The starting design is an antibody Fv set against a largely helical surface of a DUF86 domain-containing protein from Muribaculum, possibly just one domain of it.

Target: MREAIRDRERLLHIDEAIERLLDGSKSRIDEIREGSLEYYGIVKLLEIIGEAVYKLTSDFRDSHAETPWRQIERMRHVLVHGYYTVRYDFIKEVIETDIPILKSQIQKYLSEFD

Starting design: VH: QVQLVQSGAEVKKPGSSVKVSCKASGYTSIFTIIHWVRQAPGQGLEWIGYIDLFDGETEYNQKFKDKATITADESTNTAYMELSSLRSEDTAVYYCARTALIPLYWGQGTLVTVSS VL: DIQMTQSPSTLSASVGDRVTITCSASSSVNSVHWYQQKPGKAPKLLIYTTDDLHSGVPARFSGSGSGTEFTLTISSLQPDDFATYYCHQYRNNLLTFGQGTKVEVK

Folding the sequences together gives this model.
Amino acid sequence: MREAIRDRERLLHIDEAIERLLDGSKSRIDEIREGSLEYYGIVKLLEIIGEAVYKLTSDFRDSHAETPWRQIERMRHVLVHGYYTVRYDFIKEVIETDIPILKSQIQKYLSEFD
Amino acid sequence: QVQLVQSGAEVKKPGSSVKVSCKASGYTSIFTIIHWVRQAPGQGLEWIGYIDLFDGETEYNQKFKDKATITADESTNTAYMELSSLRSEDTAVYYCARTALIPLYWGQGTLVTVSS
Amino acid sequence: DIQMTQSPSTLSASVGDRVTITCSASSSVNSVHWYQQKPGKAPKLLIYTTDDLHSGVPARFSGSGSGTEFTLTISSLQPDDFATYYCHQYRNNLLTFGQGTKVEVK
Repeated sequence: MREAIRDRERLLHIDEAIERLLDGSKSRIDEIREGSLEYYGIVKLLEIIGEAVYKLTSDFRDSHAETPWRQIERMRHVLVHGYYTVRYDFIKEVIETDIPILKSQIQKYLSEFD
Repeated sequence: QVQLVQSGAEVKKPGSSVKVSCKASGYTSIFTIIHWVRQAPGQGLEWIGYIDLFDGETEYNQKFKDKATITADESTNTAYMELSSLRSEDTAVYYCARTALIPLYWGQGTLVTVSS
Repeated sequence: DIQMTQSPSTLSASVGDRVTITCSASSSVNSVHWYQQKPGKAPKLLIYTTDDLHSGVPARFSGSGSGTEFTLTISSLQPDDFATYYCHQYRNNLLTFGQGTKVEVK
């Protein structure tokens, strides 16, 4: 029970970060420059998502293995430790294609707690 | 834009091998899993296996683990699948597909024909 | 592992028909995805996570289901919709496809 409450809280954090990410980049994704405040905000939101994924329990991740949790968590590691510029084309693709699918999955998982 | 471009069609004799390539463009290899899927003439889609371009991790459908070997060259962002001991039943279109979440981008397919 | 079984395997229909394709999983899954494939072409994503339409997919396509039973519905079949449809489940980076449902001209 206590672990389930914590997993629900992590899923809510992921969902909030996704909403902020989509709202902040939706109509302006092509206009955001590397090194801008908006760019760093996007990177930070992706980092928050990965951190929340890292903190999900293994029981939850194993029972929801349709989501590639390890790859999402790994994205945070690259963003945090990357002195190298992560290509903007990659970030744009993640936001435009992968994030909507992740949001759909996270929302279905959240519905399991109600 | 993510694109997956596969090598051209191959005609092979029974008992030989073939190596199909799949070059991914428009992104880095850090967050990419490349899947291989085959489709025999008039048949459905069969998953063969994947490679994670980040760390080289592979997994195979048990049906194909003695048939297929999946490798990658991270420096060229290219995945490879080698099929060994070819038989006529291996005649199929072989697709690569890329995703972090679900297969979204597919290569154009590579027809491998095995005939004497 | 999970097996996905589609029904029917072949479906004859006319333009304007309501078409329903079912997908049964051997054990409970969280969601399925649906792909459309035309001859000589790679599969194309239609519906992800059971009921969300992929960008650019016409509204006549819809998905539903939960647990072990899922459906793809085409509310009014158009000429462009004669194709083979696959349900798909992705889990632990493993792909599982249904055997396909061919929708052909009656």

All structures and outcomes here are model predictions, untested by experiment. Binder residues carry HC (heavy chain) or LC (light chain), unprefixed residues belong to the target, and numbering is sequential along each chain.

The HC covers the helices bearing Arg74, Phe90 and Ile101, while the LC meets the loop at Ala65 and Glu66 and the helix around Lys108. Each candidate modifies the working design, meaning the best so far.

## Candidate 1: HC 100 and LC 49

Would HC Ala100Gly + LC Thr49Lys disrupt binding?

Prediction: Yes, severely. LC Thr49, in CDR-L2, rests against Ser104, Gln105 and Lys108. Lysine contacts Glu66 instead and brings its positive charge near Lys108, while glycine removes an alanine side chain that only grazed the target. Repulsion is plausible, but either edit could be responsible. Both are dropped.

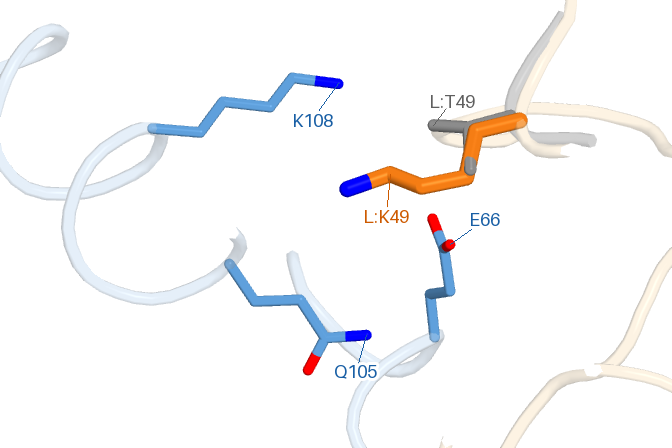
LC Thr49Lys near Glu66, Gln105 and Lys108, with the old binder overlaid on the new pose: old side chain gray, new orange, target residues blue. Each close-up shows one of several predicted models, with close polar atoms joined by dashes; the text follows the consensus of the predictions, so the two can differ.

## Candidate 2: LC 30

Does LC Asn30His leave the binder holding the target more tightly or less?

Prediction: More tightly. Histidine keeps this CDR-L1 position's contacts with Glu66 and Tyr109, adds packing against His64 and hydrogen-bonds to Glu112. A compact polar ring seems well suited to bridging this loop and helix. The edit joins the working design.

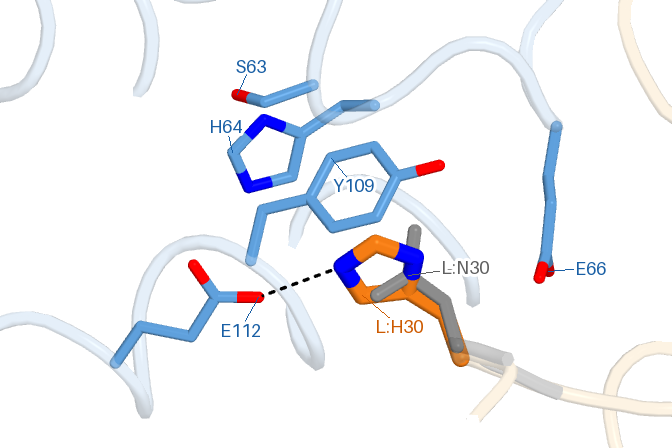
LC Asn30His with His64, Glu66, Tyr109 and Glu112.

## Candidate 3: HC 100

Suppose HC Ala100Leu is introduced. What happens to binding?

Prediction: It likely improves. Alanine in CDR-H3 hardly reaches the target, whereas leucine packs against Phe90 and Glu93. HC Tyr27 and HC Arg98 also gain polar contacts with Glu93. The larger hydrophobic side chain probably fills spare space, and it is carried forward.

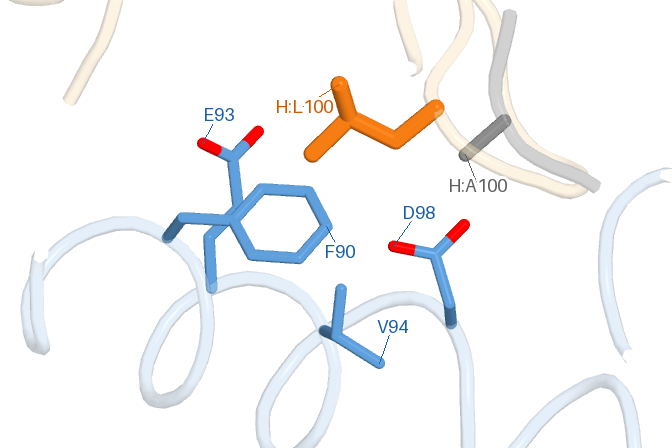
HC Ala100Leu with Phe90, Glu93, Val94 and Asp98.

## Candidate 4: HC 100

Would HC Leu100Gly disrupt binding?

Prediction: Yes, binding weakens. The packing against Phe90 and Glu93 disappears, leaving only glancing contact with Pro68 and Asp98. This supports the idea that hydrophobic bulk is useful here, so leucine stays.

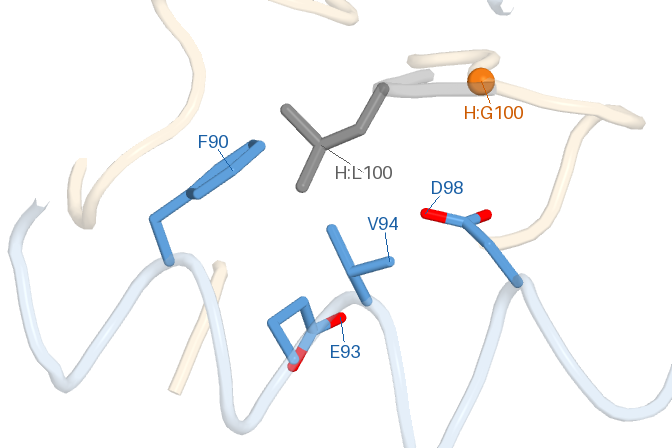
HC Leu100Gly with Phe90, Glu93, Val94 and Asp98.

## Candidate 5: HC 33 and LC 91

Is binding better or worse with HC Ile33Tyr + LC Arg91Ser?

Prediction: Worse. Tyrosine in CDR-H1 keeps isoleucine's contact with Gln71 and adds a hydrogen bond to Arg70, but the short serine in CDR-L3 gives up arginine's packing against Ala65. HC Leu100 also leaves Phe90. The edits' effects cannot be separated, and neither is kept.

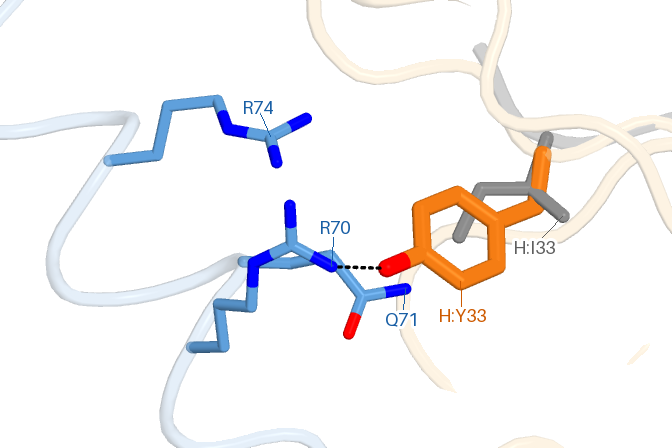
HC Ile33Tyr with Arg70, Gln71 and Arg74.

## Candidate 6: HC 29

What would HC Ser29Tyr do to binding?

Prediction: Probably very little. Serine only brushes Phe90, and tyrosine finds no lasting contact. An aromatic ring at this edge of CDR-H1 apparently has nothing to settle against. Serine remains.

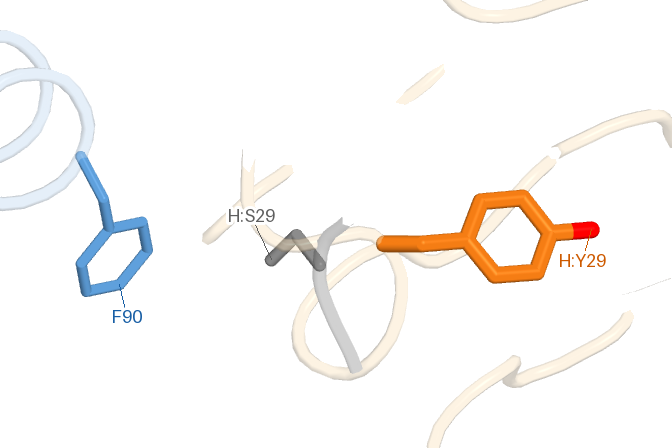
HC Ser29Tyr near Phe90.

## Candidate 7: LC 91

Would LC Arg91Gln disrupt binding?

Prediction: Yes, badly. Glutamine packs against Ala65 as arginine does, so the local contacts do not explain the drop. Farther away, CDR-H3 loses packing against Glu93 and Gln71 and a backbone hydrogen bond to Asp98. Arginine's charge or length may help position the binder, and it is retained.

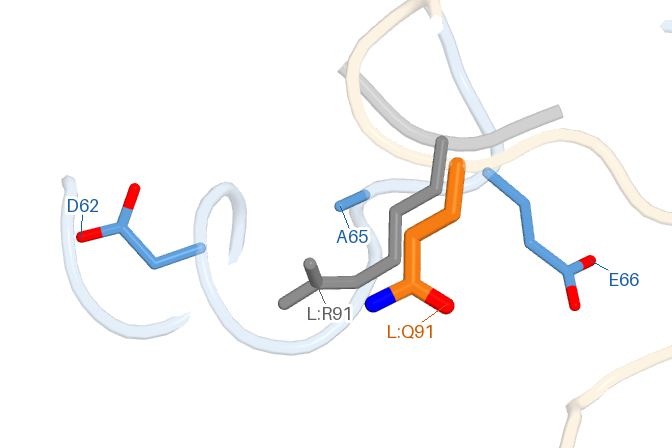
LC Arg91Gln with Asp62, Ala65 and Glu66.

## Candidate 8: HC 31

With HC Phe31Tyr, is binding stronger or weaker than in the working design?

Prediction: Neither; it looks about equal. Phenylalanine lies against Met75, Val78 and Phe90. Tyrosine keeps Val78 but trades the others for His77, perhaps because its hydroxyl prefers more polar surroundings. The working design is unchanged.

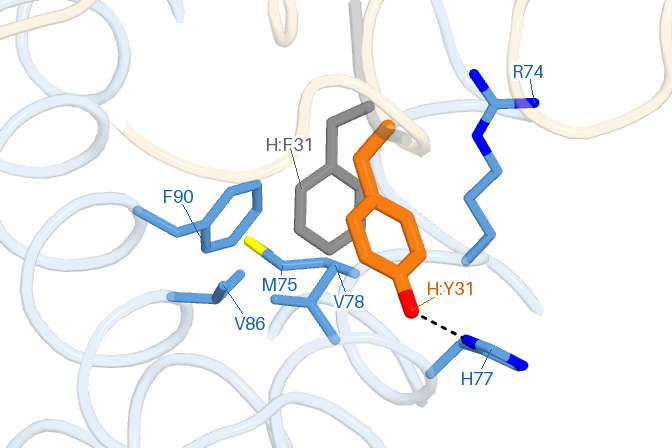
HC Phe31Tyr with Met75, His77, Val78 and Phe90.

## Candidate 9: LC 30

Suppose LC His30Tyr is introduced. How does binding respond?

Prediction: It probably weakens sharply. Tyrosine preserves histidine's contacts and adds packing against Lys108 and Glu112, so nothing local accounts for the loss. Across the interface, however, HC Tyr27 and HC Leu100 lose hold of Glu93. The longer side chain may shift the whole binder. Histidine stays.

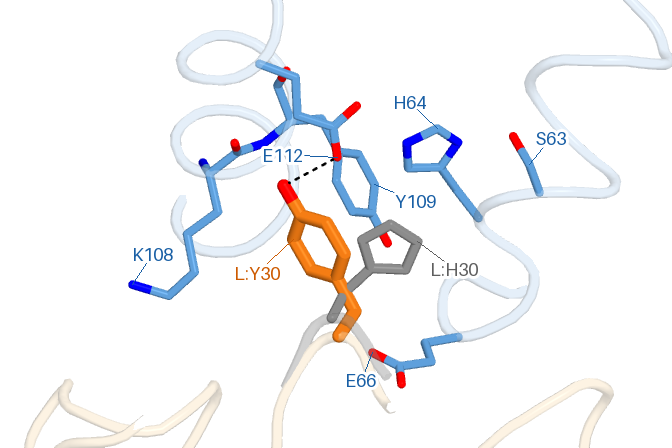
LC His30Tyr with His64, Glu66, Lys108, Tyr109 and Glu112.

## Candidate 10: HC 52 and 105

Would HC Asp52Pro + HC Tyr105Leu disrupt binding?

Prediction: Yes, greatly. Proline removes the salt bridge from CDR-H2 to Arg74 and may constrain that loop. Leucine in CDR-H3 loses tyrosine's packing against Thr97 and only skims Glu93. Either change could be costly, and both are discarded.

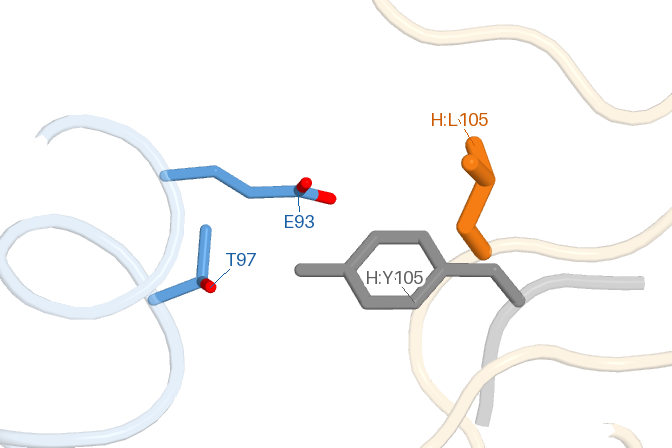
HC Tyr105Leu with Glu93 and Thr97.

## Candidate 11: HC 102

Does the binder fare better or worse against the target with HC Ile102Glu?

Prediction: Much worse. This CDR-H3 isoleucine nestles against the target's Pro68, Ile101 and Leu102, and its backbone hydrogen-bonds to Asp98. Glutamate retains only the Ile101 contact. A negative charge probably fits poorly in a hydrophobic patch beside an aspartate, and the edit is dropped.

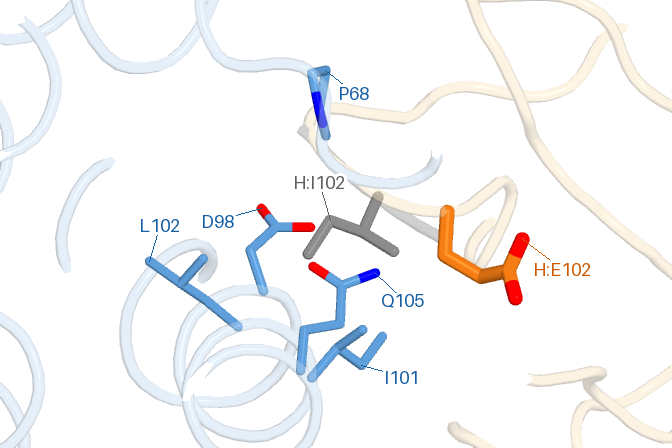
HC Ile102Glu with the target's Pro68, Asp98, Ile101 and Leu102.

## Candidate 12: HC 101 and 105

What happens to binding with HC Leu101Glu + HC Tyr105Trp?

Prediction: It probably weakens. Glutamate abandons leucine's contacts with Gln71, Ile72 and Met75, loses the backbone hydrogen bond to Asp98, and moves toward the target's Pro68, Ile101 and Leu102. Tryptophan leaves Thr97 to pack against and hydrogen-bond with Glu93. Burying a charge may be the problem, though the pairing leaves that uncertain. Neither edit is kept.

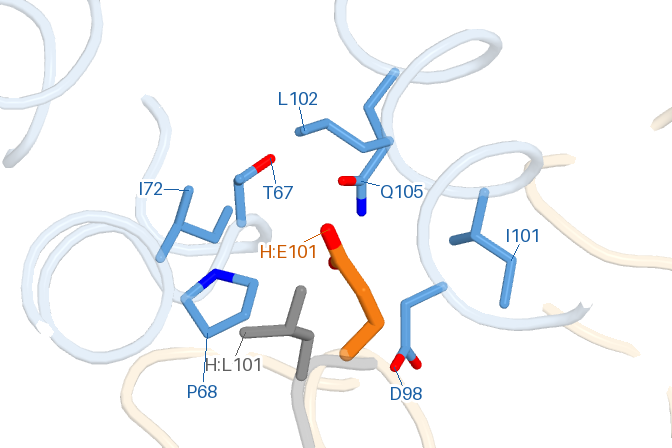
HC Leu101Glu with the target's Pro68, Ile72, Asp98, Ile101 and Leu102.

## Candidate 13: HC 102 and 103

Would HC Ile102Leu + HC Pro103Tyr disrupt binding?

Prediction: No, the pair enhances it. Leucine keeps isoleucine's contacts and also reaches Gln105. Tyrosine packs against Thr97 and Ile101, as proline did, and adds a backbone hydrogen bond to Asp98, while HC Leu101 loses its own. Proline lacks a backbone NH, so replacing it may let the loop engage Asp98 more comfortably. The credit cannot be divided, and both edits enter the working design.

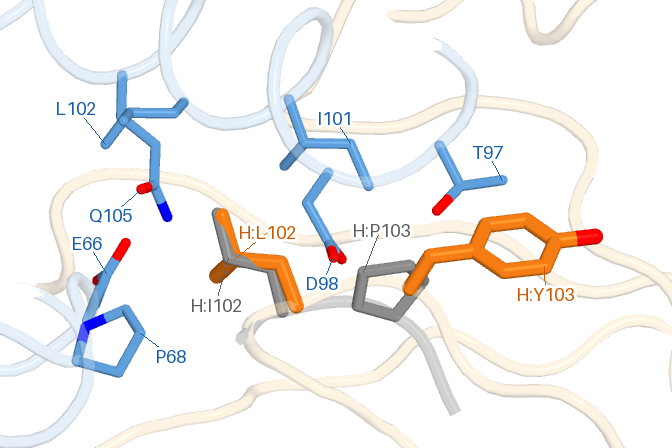
HC Ile102Leu + HC Pro103Tyr with the target's Pro68, Thr97, Asp98, Ile101, Leu102 and Gln105.

## Candidate 14: HC 101 and 103

Is binding better or worse with HC Leu101Phe + HC Tyr103His?

Prediction: Neither; it is about the same. Phenylalanine gives up Pro68 but reaches Phe90 and Val94. Histidine loses Ile101 while keeping Thr97 and the backbone bond to Asp98. Both substitutions may be tolerated, or their effects may cancel. Neither is adopted.

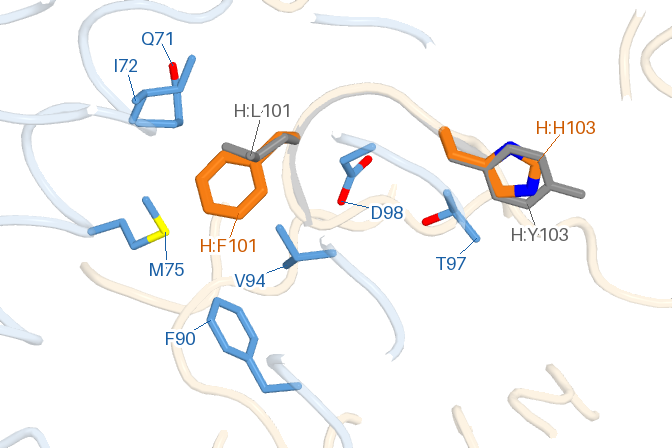
HC Leu101Phe + HC Tyr103His with Ile72, Met75, Phe90, Val94, Thr97 and Asp98.

## Candidate 15: HC 105

Suppose HC Tyr105Arg is introduced. What becomes of binding?

Prediction: Probably little changes. Tyrosine now packs against Glu93, and arginine replaces that contact with a salt bridge. Charge pairing costs both partners some hydration, which may explain the even trade. Tyrosine remains.

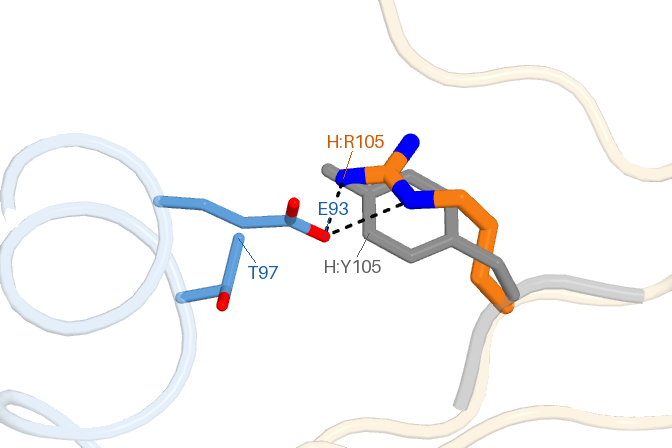
HC Tyr105Arg with Glu93 and Thr97.

## Candidate 16: HC 54

Would HC Phe54Trp disrupt binding?

Prediction: No, it looks undisturbed. Either ring in this CDR-H2 position lies against Arg74 and Val78. Tryptophan's extra surface finds no new partner, and phenylalanine stays.

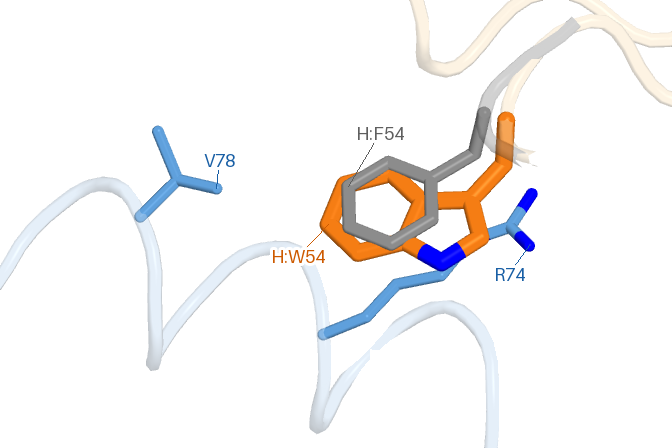
HC Phe54Trp with Arg74 and Val78.

## Candidate 17: LC 52

Does LC Asp52Gly strengthen or weaken binding?

Prediction: Neither; it looks roughly equal. Glycine forfeits a hydrogen bond to Ser104 and a salt bridge to Lys108. These CDR-L2 contacts may be dispensable because neighboring LC Asp51 can also pair with Lys108. The edit is not carried forward.

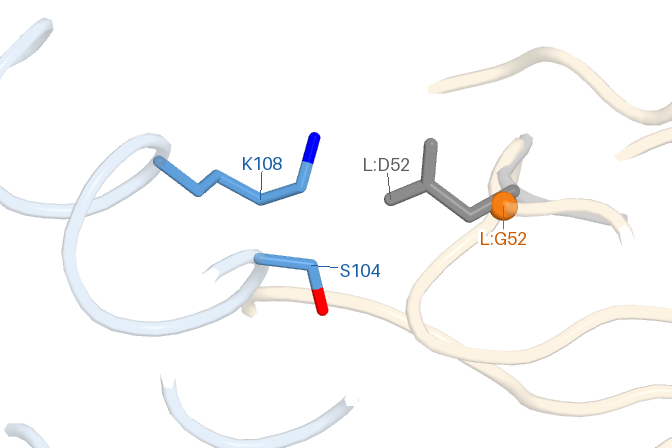
LC Asp52Gly with Ser104 and Lys108.

## The final design

The best design is candidate 13, carrying LC Asn30His + HC Ala100Leu + HC Ile102Leu + HC Pro103Tyr. It is predicted to bind far better than the starting design, with a confidently modelled interface.

Final design: VH: QVQLVQSGAEVKKPGSSVKVSCKASGYTSIFTIIHWVRQAPGQGLEWIGYIDLFDGETEYNQKFKDKATITADESTNTAYMELSSLRSEDTAVYYCARTLLLYLYWGQGTLVTVSS VL: DIQMTQSPSTLSASVGDRVTITCSASSSVHSVHWYQQKPGKAPKLLIYTTDDLHSGVPARFSGSGSGTEFTLTISSLQPDDFATYYCHQYRNNLLTFGQGTKVEVK

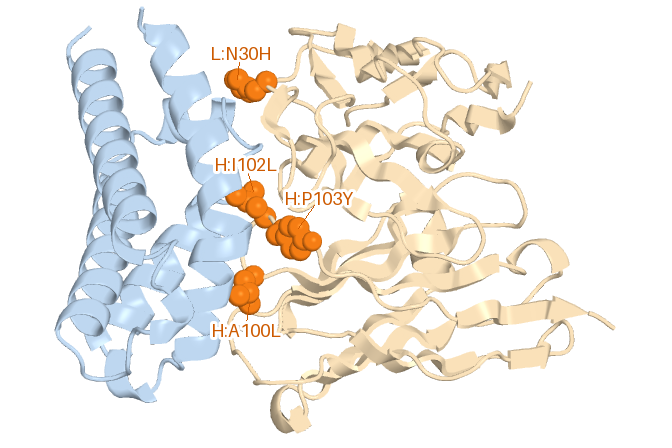
The final complex, target pale blue and binder pale orange, with side chains that differ from the start as orange spheres.

## What this target wants

The predictions favor a hydrophobic CDR-H3 at the center: leucine at HC 100 against Phe90, leucine or perhaps phenylalanine at HC 101 against Ile72 and Met75, and an aliphatic side chain at HC 102 against the target's Pro68, Ile101 and Leu102. Tyrosine at HC 103, favored together with HC Leu102, offers its backbone to Asp98.

Around this core, they favor histidine at LC 30, between His64 and Glu112, and arginine at LC 91, beside Ala65. The modelled interface also retains aromatic rings at HC 31 and HC 54 over Val78, and salt bridges from HC Asp52 to Arg74, HC Arg98 to Glu93 and LC Asp51 to Lys108. HC 29 and LC 52 appear forgiving, and HC 105 accepts tyrosine or arginine.

The predictions argue against glycine at HC 100, glutamate at HC 102, tyrosine at LC 30 and glutamine at LC 91. Lysine at LC 49, proline at HC 52 and glutamate at HC 101 are also suspect, although each appears only alongside another edit. An added local contact seems to offer little if the rest of the interface loosens to accommodate it.